# Side-chain swaps in a minibinder against a nuclear transport factor 2 family protein

The target was a nuclear transport factor 2 family protein from a Chloroflexota bacterium.

Target sequence: MGKDIDEIVAMERRLWSSANDPKVYEQVIADGGISVIEPMGVVEKQQAVAMSAKGKPFRDVKITDLVVREFAPDCVVLAYHGQGRHEDQENTYHGTICSTYLKRDGRWQLVATAHQPWKPNGSGGAQKRG

Starting binder sequence: MKKVTPEEYRRWIEELEELLERLRENPDDEDVEEEIIRKLFRIFLKVIVFDPDVAELAWEMHFFGADVEDVLERAIKRFKELAKQ

A model of the two together, with the target as the first chain:
Amino acid sequence: MGKDIDEIVAMERRLWSSANDPKVYEQVIADGGISVIEPMGVVEKQQAVAMSAKGKPFRDVKITDLVVREFAPDCVVLAYHGQGRHEDQENTYHGTICSTYLKRDGRWQLVATAHQPWKPNGSGGAQKRG
Amino acid sequence: MKKVTPEEYRRWIEELEELLERLRENPDDEDVEEEIIRKLFRIFLKVIVFDPDVAELAWEMHFFGADVEDVLERAIKRFKELAKQ
């Protein structure tokens, strides 16, 4: 199980660091997998894959405050504070992430993830529109 | 997922142009901006599988704090191009 958790955490880190690589998204996200990413809303797998084609990878990715729940040998939920920054941007993106993985056909796959964006210095939660 | 038709693009263009007028008349109105952002993301999610170039607009609006009026104008321009196919 420890090796499985390390693999799942590495898969989460890959999604951040390879946010510009549709092949990574295709490989990590299960068929039928969904992402809830505000203010974007509910994003289906093929939408996430298509969006990543124009994405930019995060640098300086940190995963902290990790909580892991093993609900079954083939079902793991993890929640964490995630942060990362694009090289050409000053601001660090922060979010509380909840991701559910199932093991299907011998391979861990992301079936659901939710991103709760947050700014840790108290200016978060206000959406800047434009 | 069904392919977006030219008629769907034309309908969205009309709706978005009306919102652009409202934004220009009420540039500091957060409710108008929120309505635009919500509507643009819902449209982008329907289009992005068929036209990856809108992915760039979605990234800019979500991550880069792009000006809502600028994104809206660029979206309208792109949808006009797509409506011609």

Every structure and binding outcome here is a prediction from a modeled interface, not a measurement.

## 1. I48V/F64M

I48V/F64M increased predicted affinity over the starting design and became the reference. On helix 2, the smaller V48 kept target Q47 and M51 but let go of A50. Loop residue M64 held target K56 and Q89 while losing H86. Elsewhere, binder R38 gained a salt bridge to target E38, and binder W59 lost a hydrogen bond to the target backbone. Neither swap could be credited alone.

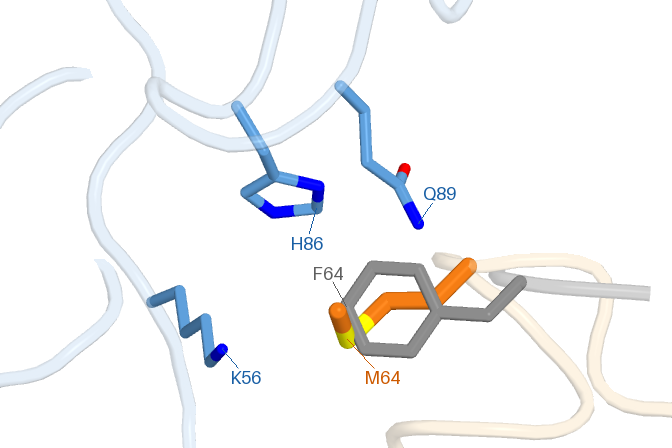
F64M near target K56, H86 and Q89, with the old side chain gray, the new one orange and target residues blue. These views use one predicted model apiece and draw its polar contacts as dashes; only those that persist from model to model count as bonds in the text.

## 2. F41P/M64Y

F41P/M64Y greatly underperformed the reference in silico. Binder P41 still met target P39 and M40, and Y64 added a hydrogen bond to target K56. However, binder I37 and R38 came away from target P39, and the R38 salt bridge broke. Proline lacks a backbone NH and may have disturbed helix 2.

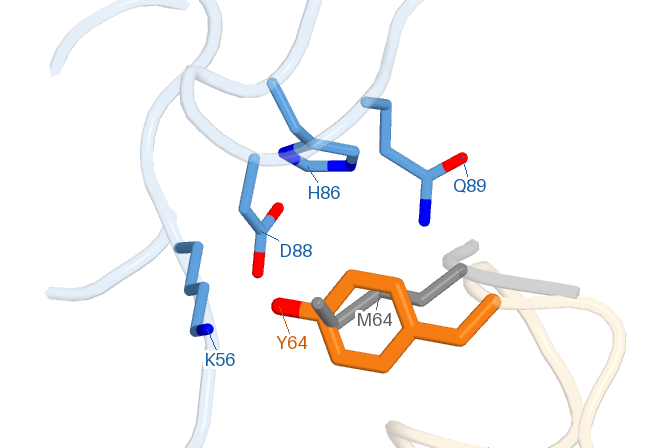
M64Y beside target K56, H86, D88 and Q89.

## 3. A58Q

Predicted affinity decreased sharply with A58Q. This helix 3 position lay against target M51 before and after, but binder R38 lost target E38 and P39, and the contacts around target K54 rearranged. The space beside the methionine probably suited alanine and could not take glutamine without displacing its neighbors.

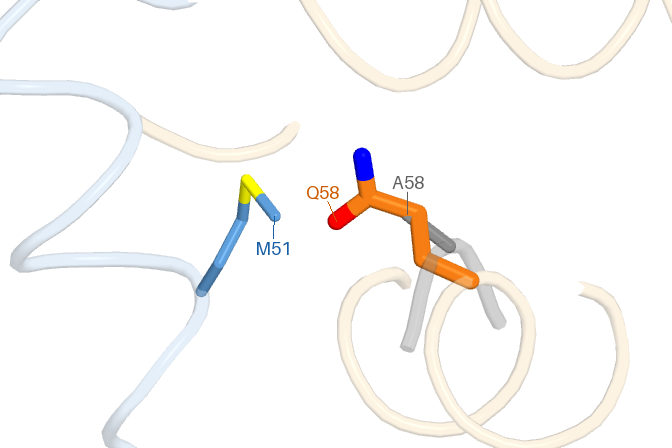
A58Q next to target M51.

## 4. V48I/W59M

V48I/W59M was expected to hurt binding. Binder I48 touched the same residues as valine had. On helix 3, W59 had spanned target A19, M51, G55 and K56, whereas methionine reached only M51 and K54. The binder's R38 salt bridge also disappeared. A flexible chain seemed a poor substitute for a broad aromatic ring, though the swaps were not separated.

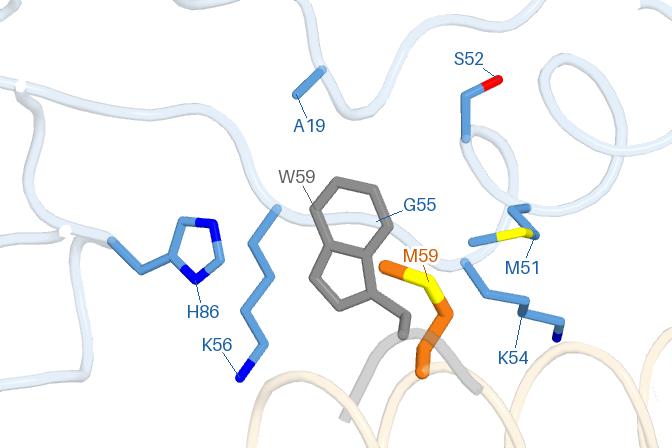
W59M among target A19, M51, K54, G55 and K56.

## 5. L45R/P52I

L45R/P52I caused a large decrease in predicted affinity, and the binder could not be placed reliably. In the reference, L45 on helix 2 rested on target M40, V43 and Q47, while binder P52 met target K54. Putting a charge into the leucine's largely nonpolar site was a plausible cause, but there were no dependable new contacts to examine.

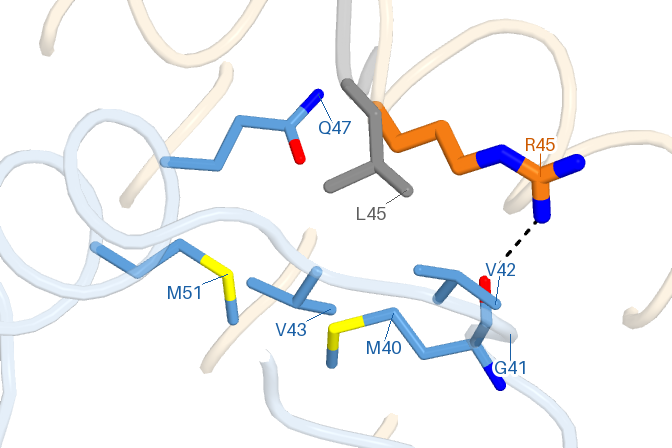
L45R with target M40, V43, Q47 and M51.

## 6. P52G

P52G left predicted affinity about the same, and the reference was kept. Proline, early in helix 3, had leaned on target K54, which glycine only grazed. That contact apparently contributed little.

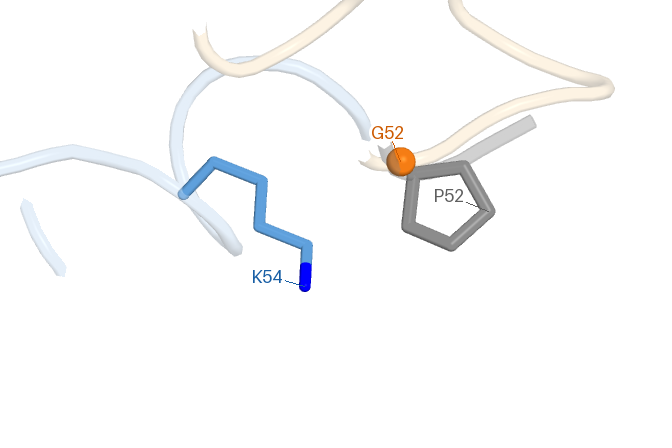
P52G beside target K54.

## 7. P52S/E56F

In silico, P52S/E56F underperformed the reference. Both helix 3 positions still touched target K54, so the contacts did not explain the decline. One possibility was that an acidic side chain suited the neighboring lysine better than phenylalanine did.

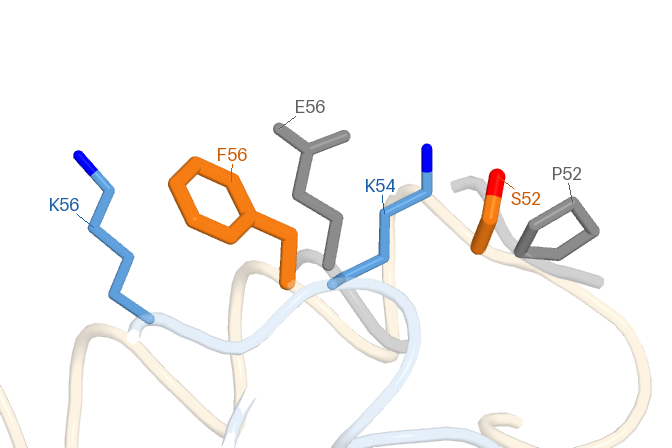
E56F and P52S near target K54 and K56.

## 8. F41V/W59Y

F41V/W59Y was expected to hurt binding severely. Binder V41 kept target M40 but no longer reached P39, which also lost binder I37 and R38. Y59 gave up target A19 and M51, yet formed hydrogen bonds to target H86 and the K56 backbone. Thinner packing around target P39 may have outweighed those bonds, although neither swap was isolated.

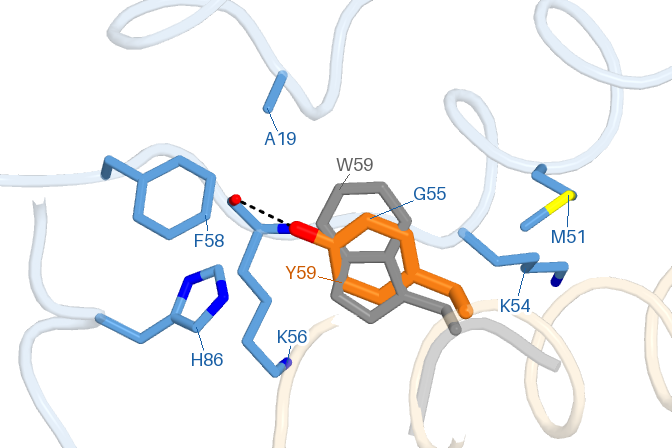
W59Y among target A19, M51, G55, K56 and H86.

## 9. R38E/L45R

With R38E/L45R, predicted affinity decreased steeply, and no trustworthy binding arrangement emerged. R38E put an acid where arginine had paired with target E38, inviting repulsion. L45R again brought charge to the patch around target M40 and V43. Both variants carrying it had failed to settle on the target, which suggested that this site disfavored arginine.

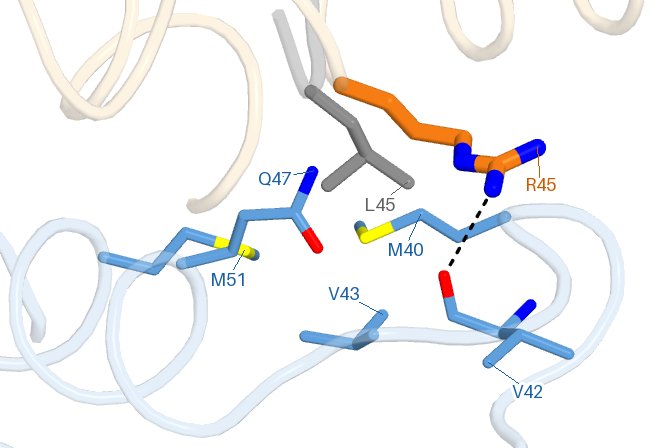
L45R near target M40, V42, V43, Q47 and M51.

## 10. V48A

V48A underperformed by a wide margin in silico. Valine had nestled against target Q47 and M51, whereas alanine only brushed target A50 and M51. Binder R38 also slipped off target P39. This single swap suggested that position 48 needed more nonpolar bulk than a methyl group to reach the target helix.

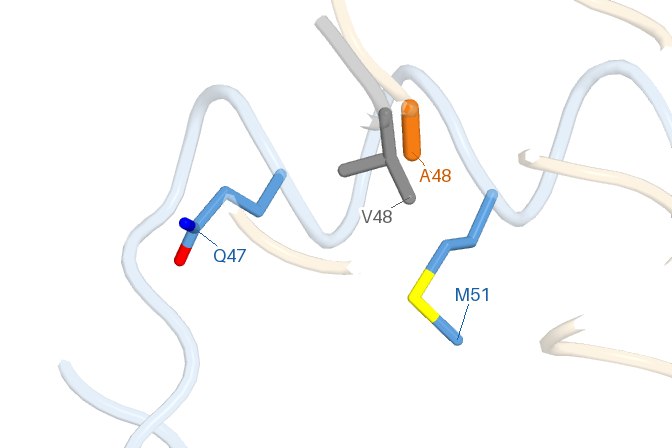
V48A facing target Q47 and M51.

## 11. H62Q

H62Q outperformed the reference in silico and was carried forward with I48V/F64M. On helix 3, glutamine preserved histidine's packing against target I37 and M40. It traded a hydrogen bond to target Y93 for bonds to the backbone of target E38 and M40. Its flexible amide, both donor and acceptor, probably matched that stretch of backbone better than the ring had.

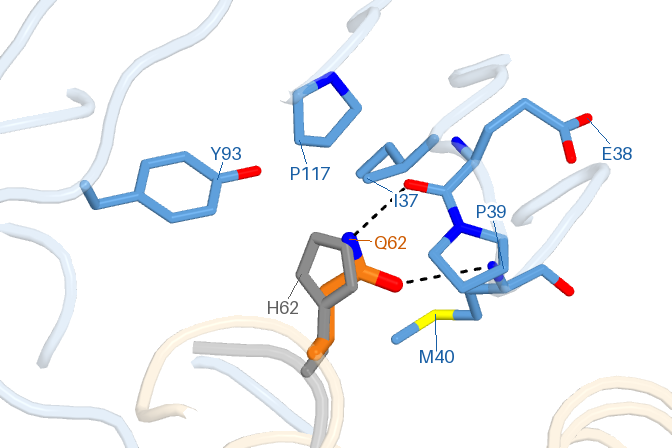
H62Q with target I37, E38, P39, M40 and Y93.

## 12. R38F/A66P

R38F/A66P was expected neither to help nor to hurt and was not kept. Binder F38 gave up the salt bridge to target E38 and only skimmed target P39 and R129. Loop position 66 had no lasting target contact in either form. The salt bridge therefore looked dispensable here, despite its loss in several poorer variants.

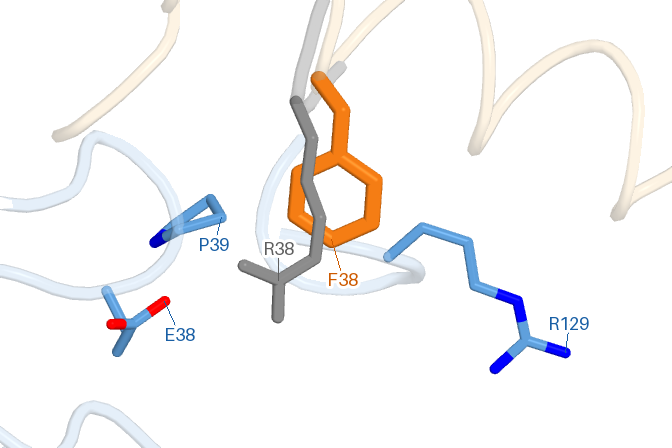
R38F near target E38, P39 and R129.

## 13. F41I/L45M

A large decrease in predicted affinity followed F41I/L45M. Both helix 2 residues kept their partners: target P39 and M40 for I41, and target M40 and Q47 for M45. However, binder Q62 lost its hydrogen bonds to the target backbone, and binder I37 left target P39. Side-chain shape, beyond hydrophobicity alone, appeared to govern how the binder sat around target M40.

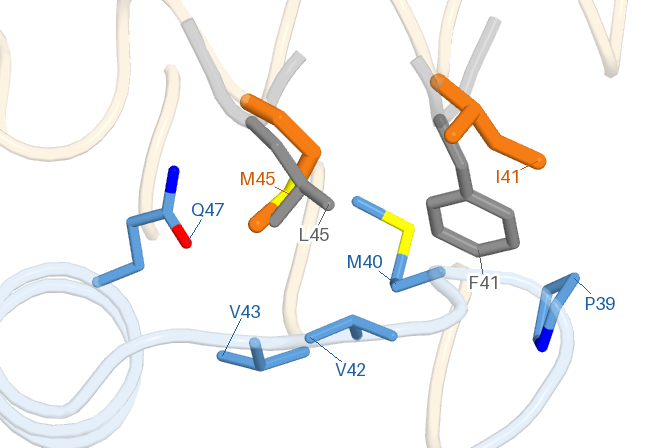
L45M and F41I against target P39, M40, V43 and Q47.

## 14. E33L/A58G/F63H

E33L/A58G/F63H heavily underperformed in silico, and the binder shifted on the target. F63 on helix 3 had sat among target I37, F58 and Y93, but the more polar histidine merely grazed target Q89. Binder G58 scarcely reached target M51, and position 33 had no stable contact. Lost nonpolar packing was a likely cause, perhaps compounded by glycine loosening the helix.

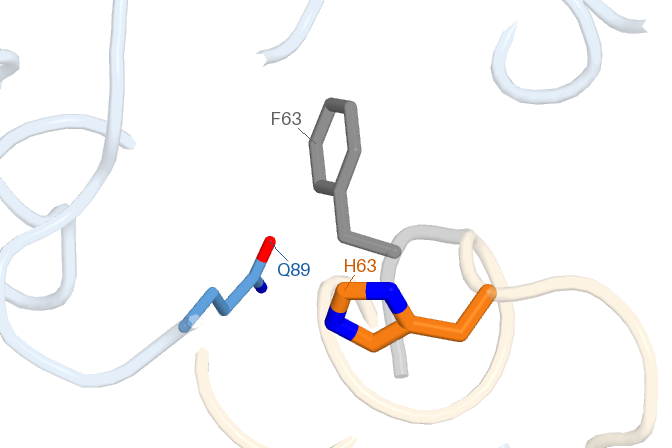
F63H near target Q89, with the old binder laid onto the new pose.

## 15. R22I

Predicted affinity was essentially unchanged by R22I, which was set aside. Neither side chain at this helix 1 position engaged the target consistently, in keeping with a site outside the interface.

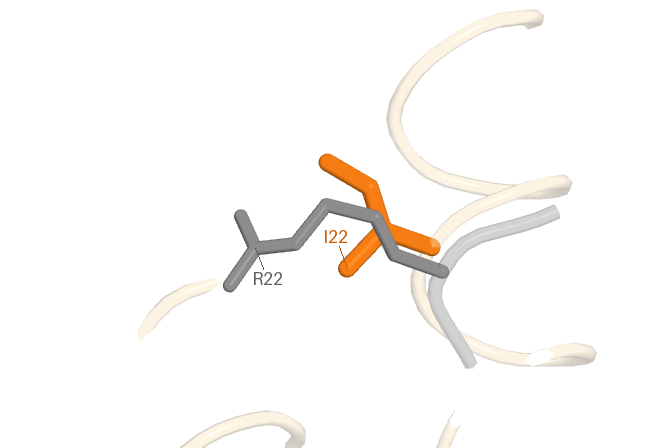
R22I, with no target residue close enough to draw.

## 16. D28S/P52E

D28S/P52E roughly matched the reference in silico and was not adopted. Binder loop position 28 made no persistent contact, while E52 lay against target K54 as proline had. The added negative charge brought no evident benefit beside that lysine.

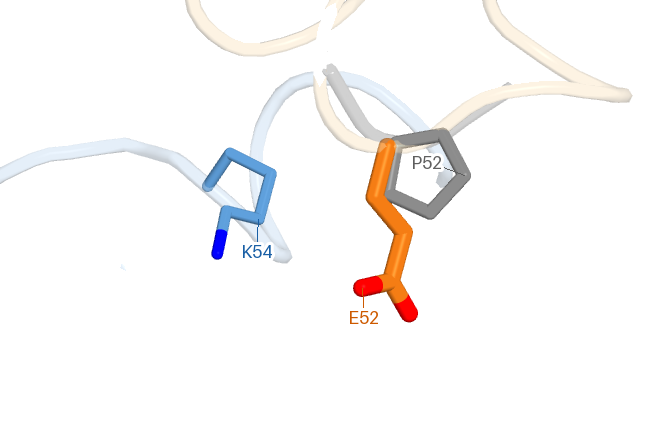
P52E next to target K54.

## 17. I13V/P52G/W59Y

I13V/P52G/W59Y was expected to help binding and became the new reference. Position 13 on helix 1 stayed outside the interface, and G52 barely reached target K54. Binder Y59 kept target G55 and exchanged A19 and M51 for H86, hydrogen bonding to that histidine and the target K56 backbone.

Tyrosine, an aromatic ring with a polar tip, was a plausible contributor, since P52G alone had been neutral, but it was not isolated. The same hydrogen bonds had appeared in variant 8, hinting that their value depended on having binder F41, Q62 or both.

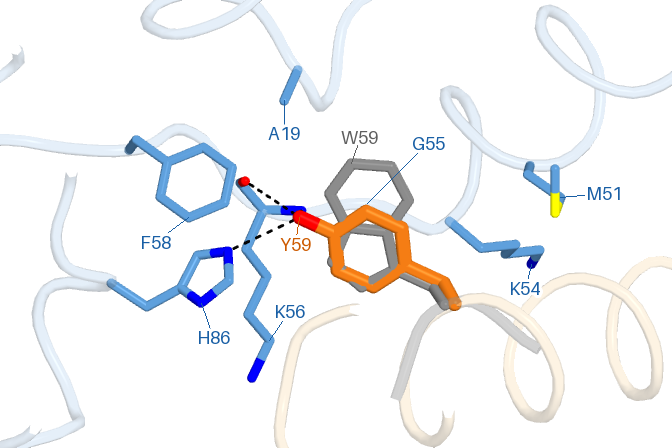
W59Y with target A19, M51, G55, K56 and H86.

## 18. M61Y

M61Y decreased predicted affinity. Neither residue at this helix 3 position made sustained contact with the target, leaving the result unexplained by the interface. The larger ring may have disturbed the binder's own packing.

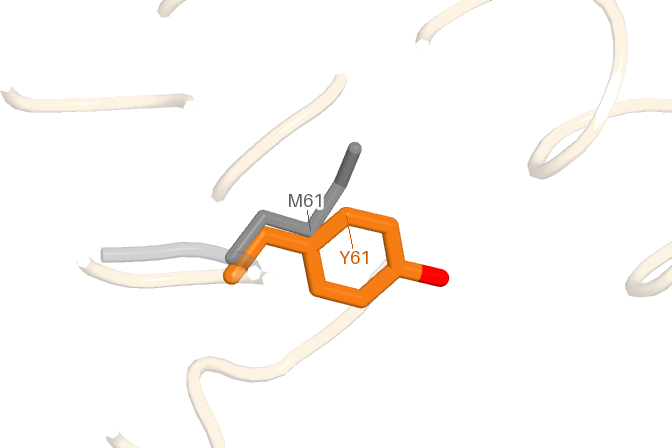
M61Y, with no target residue near enough to show.

## 19. E33Y/A55F/F63L

E33Y/A55F/F63L underperformed drastically in silico and yielded no reliable bound structure. In the reference, binder E33 had only brushed the target's tail, A55 had rested on target M51, and F63 had contacted target I37, F58 and Y93. Crowding at position 55 or loss of the ring at 63 could each have been responsible.

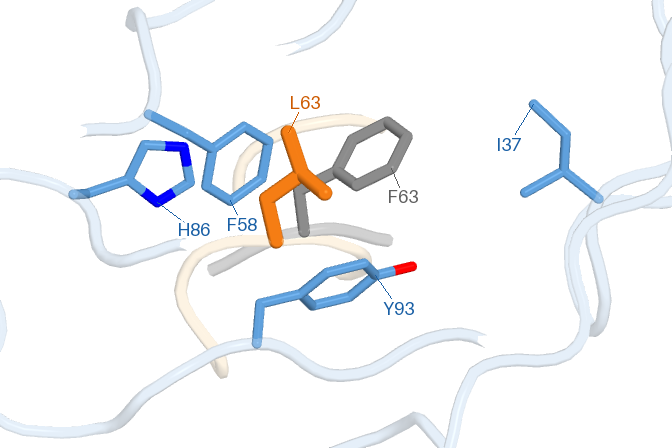
F63L near target I37, F58, H86 and Y93, with the variant laid onto the earlier design's pose.

## The final design

Variant 17 was the best overall. It carried I13V/I48V/P52G/W59Y/H62Q/F64M and far outperformed the starting design in silico, with a confidently modeled interface.

Final binder sequence: MKKVTPEEYRRWVEELEELLERLRENPDDEDVEEEIIRKLFRIFLKVVVFDGDVAELAYEMQFMGADVEDVLERAIKRFKELAKQ

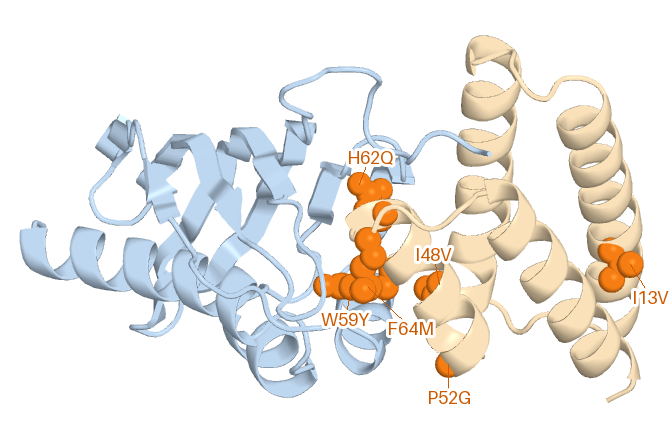
The final complex, with the target pale blue, the binder pale orange and side chains that differ from the start as orange spheres.

## What the predictions favored

On binder helix 2, the predictions favored closely fitted nonpolar side chains: F41 against target P39 and M40, L45 against target M40 and Q47, and V48 against target Q47 and M51.

On helix 3, they favored small alanines at 55 and 58 beside target M51, and phenylalanine at 63 among target I37, F58 and Y93. Hydrogen bonds complemented this packing, from glutamine at 62 to the target E38 and M40 backbone, and from tyrosine at 59 to target H86 and the K56 backbone. Binder positions 22, 38 and 52 each tolerated some change.

Single swaps argued against shrinking position 48 to alanine, enlarging 58 to glutamine or placing tyrosine at 61. Combined swaps suggested, less directly, avoiding charge at 45, bulk at 55 and the loss of an aromatic ring at 41 or 59, or of phenylalanine at 63.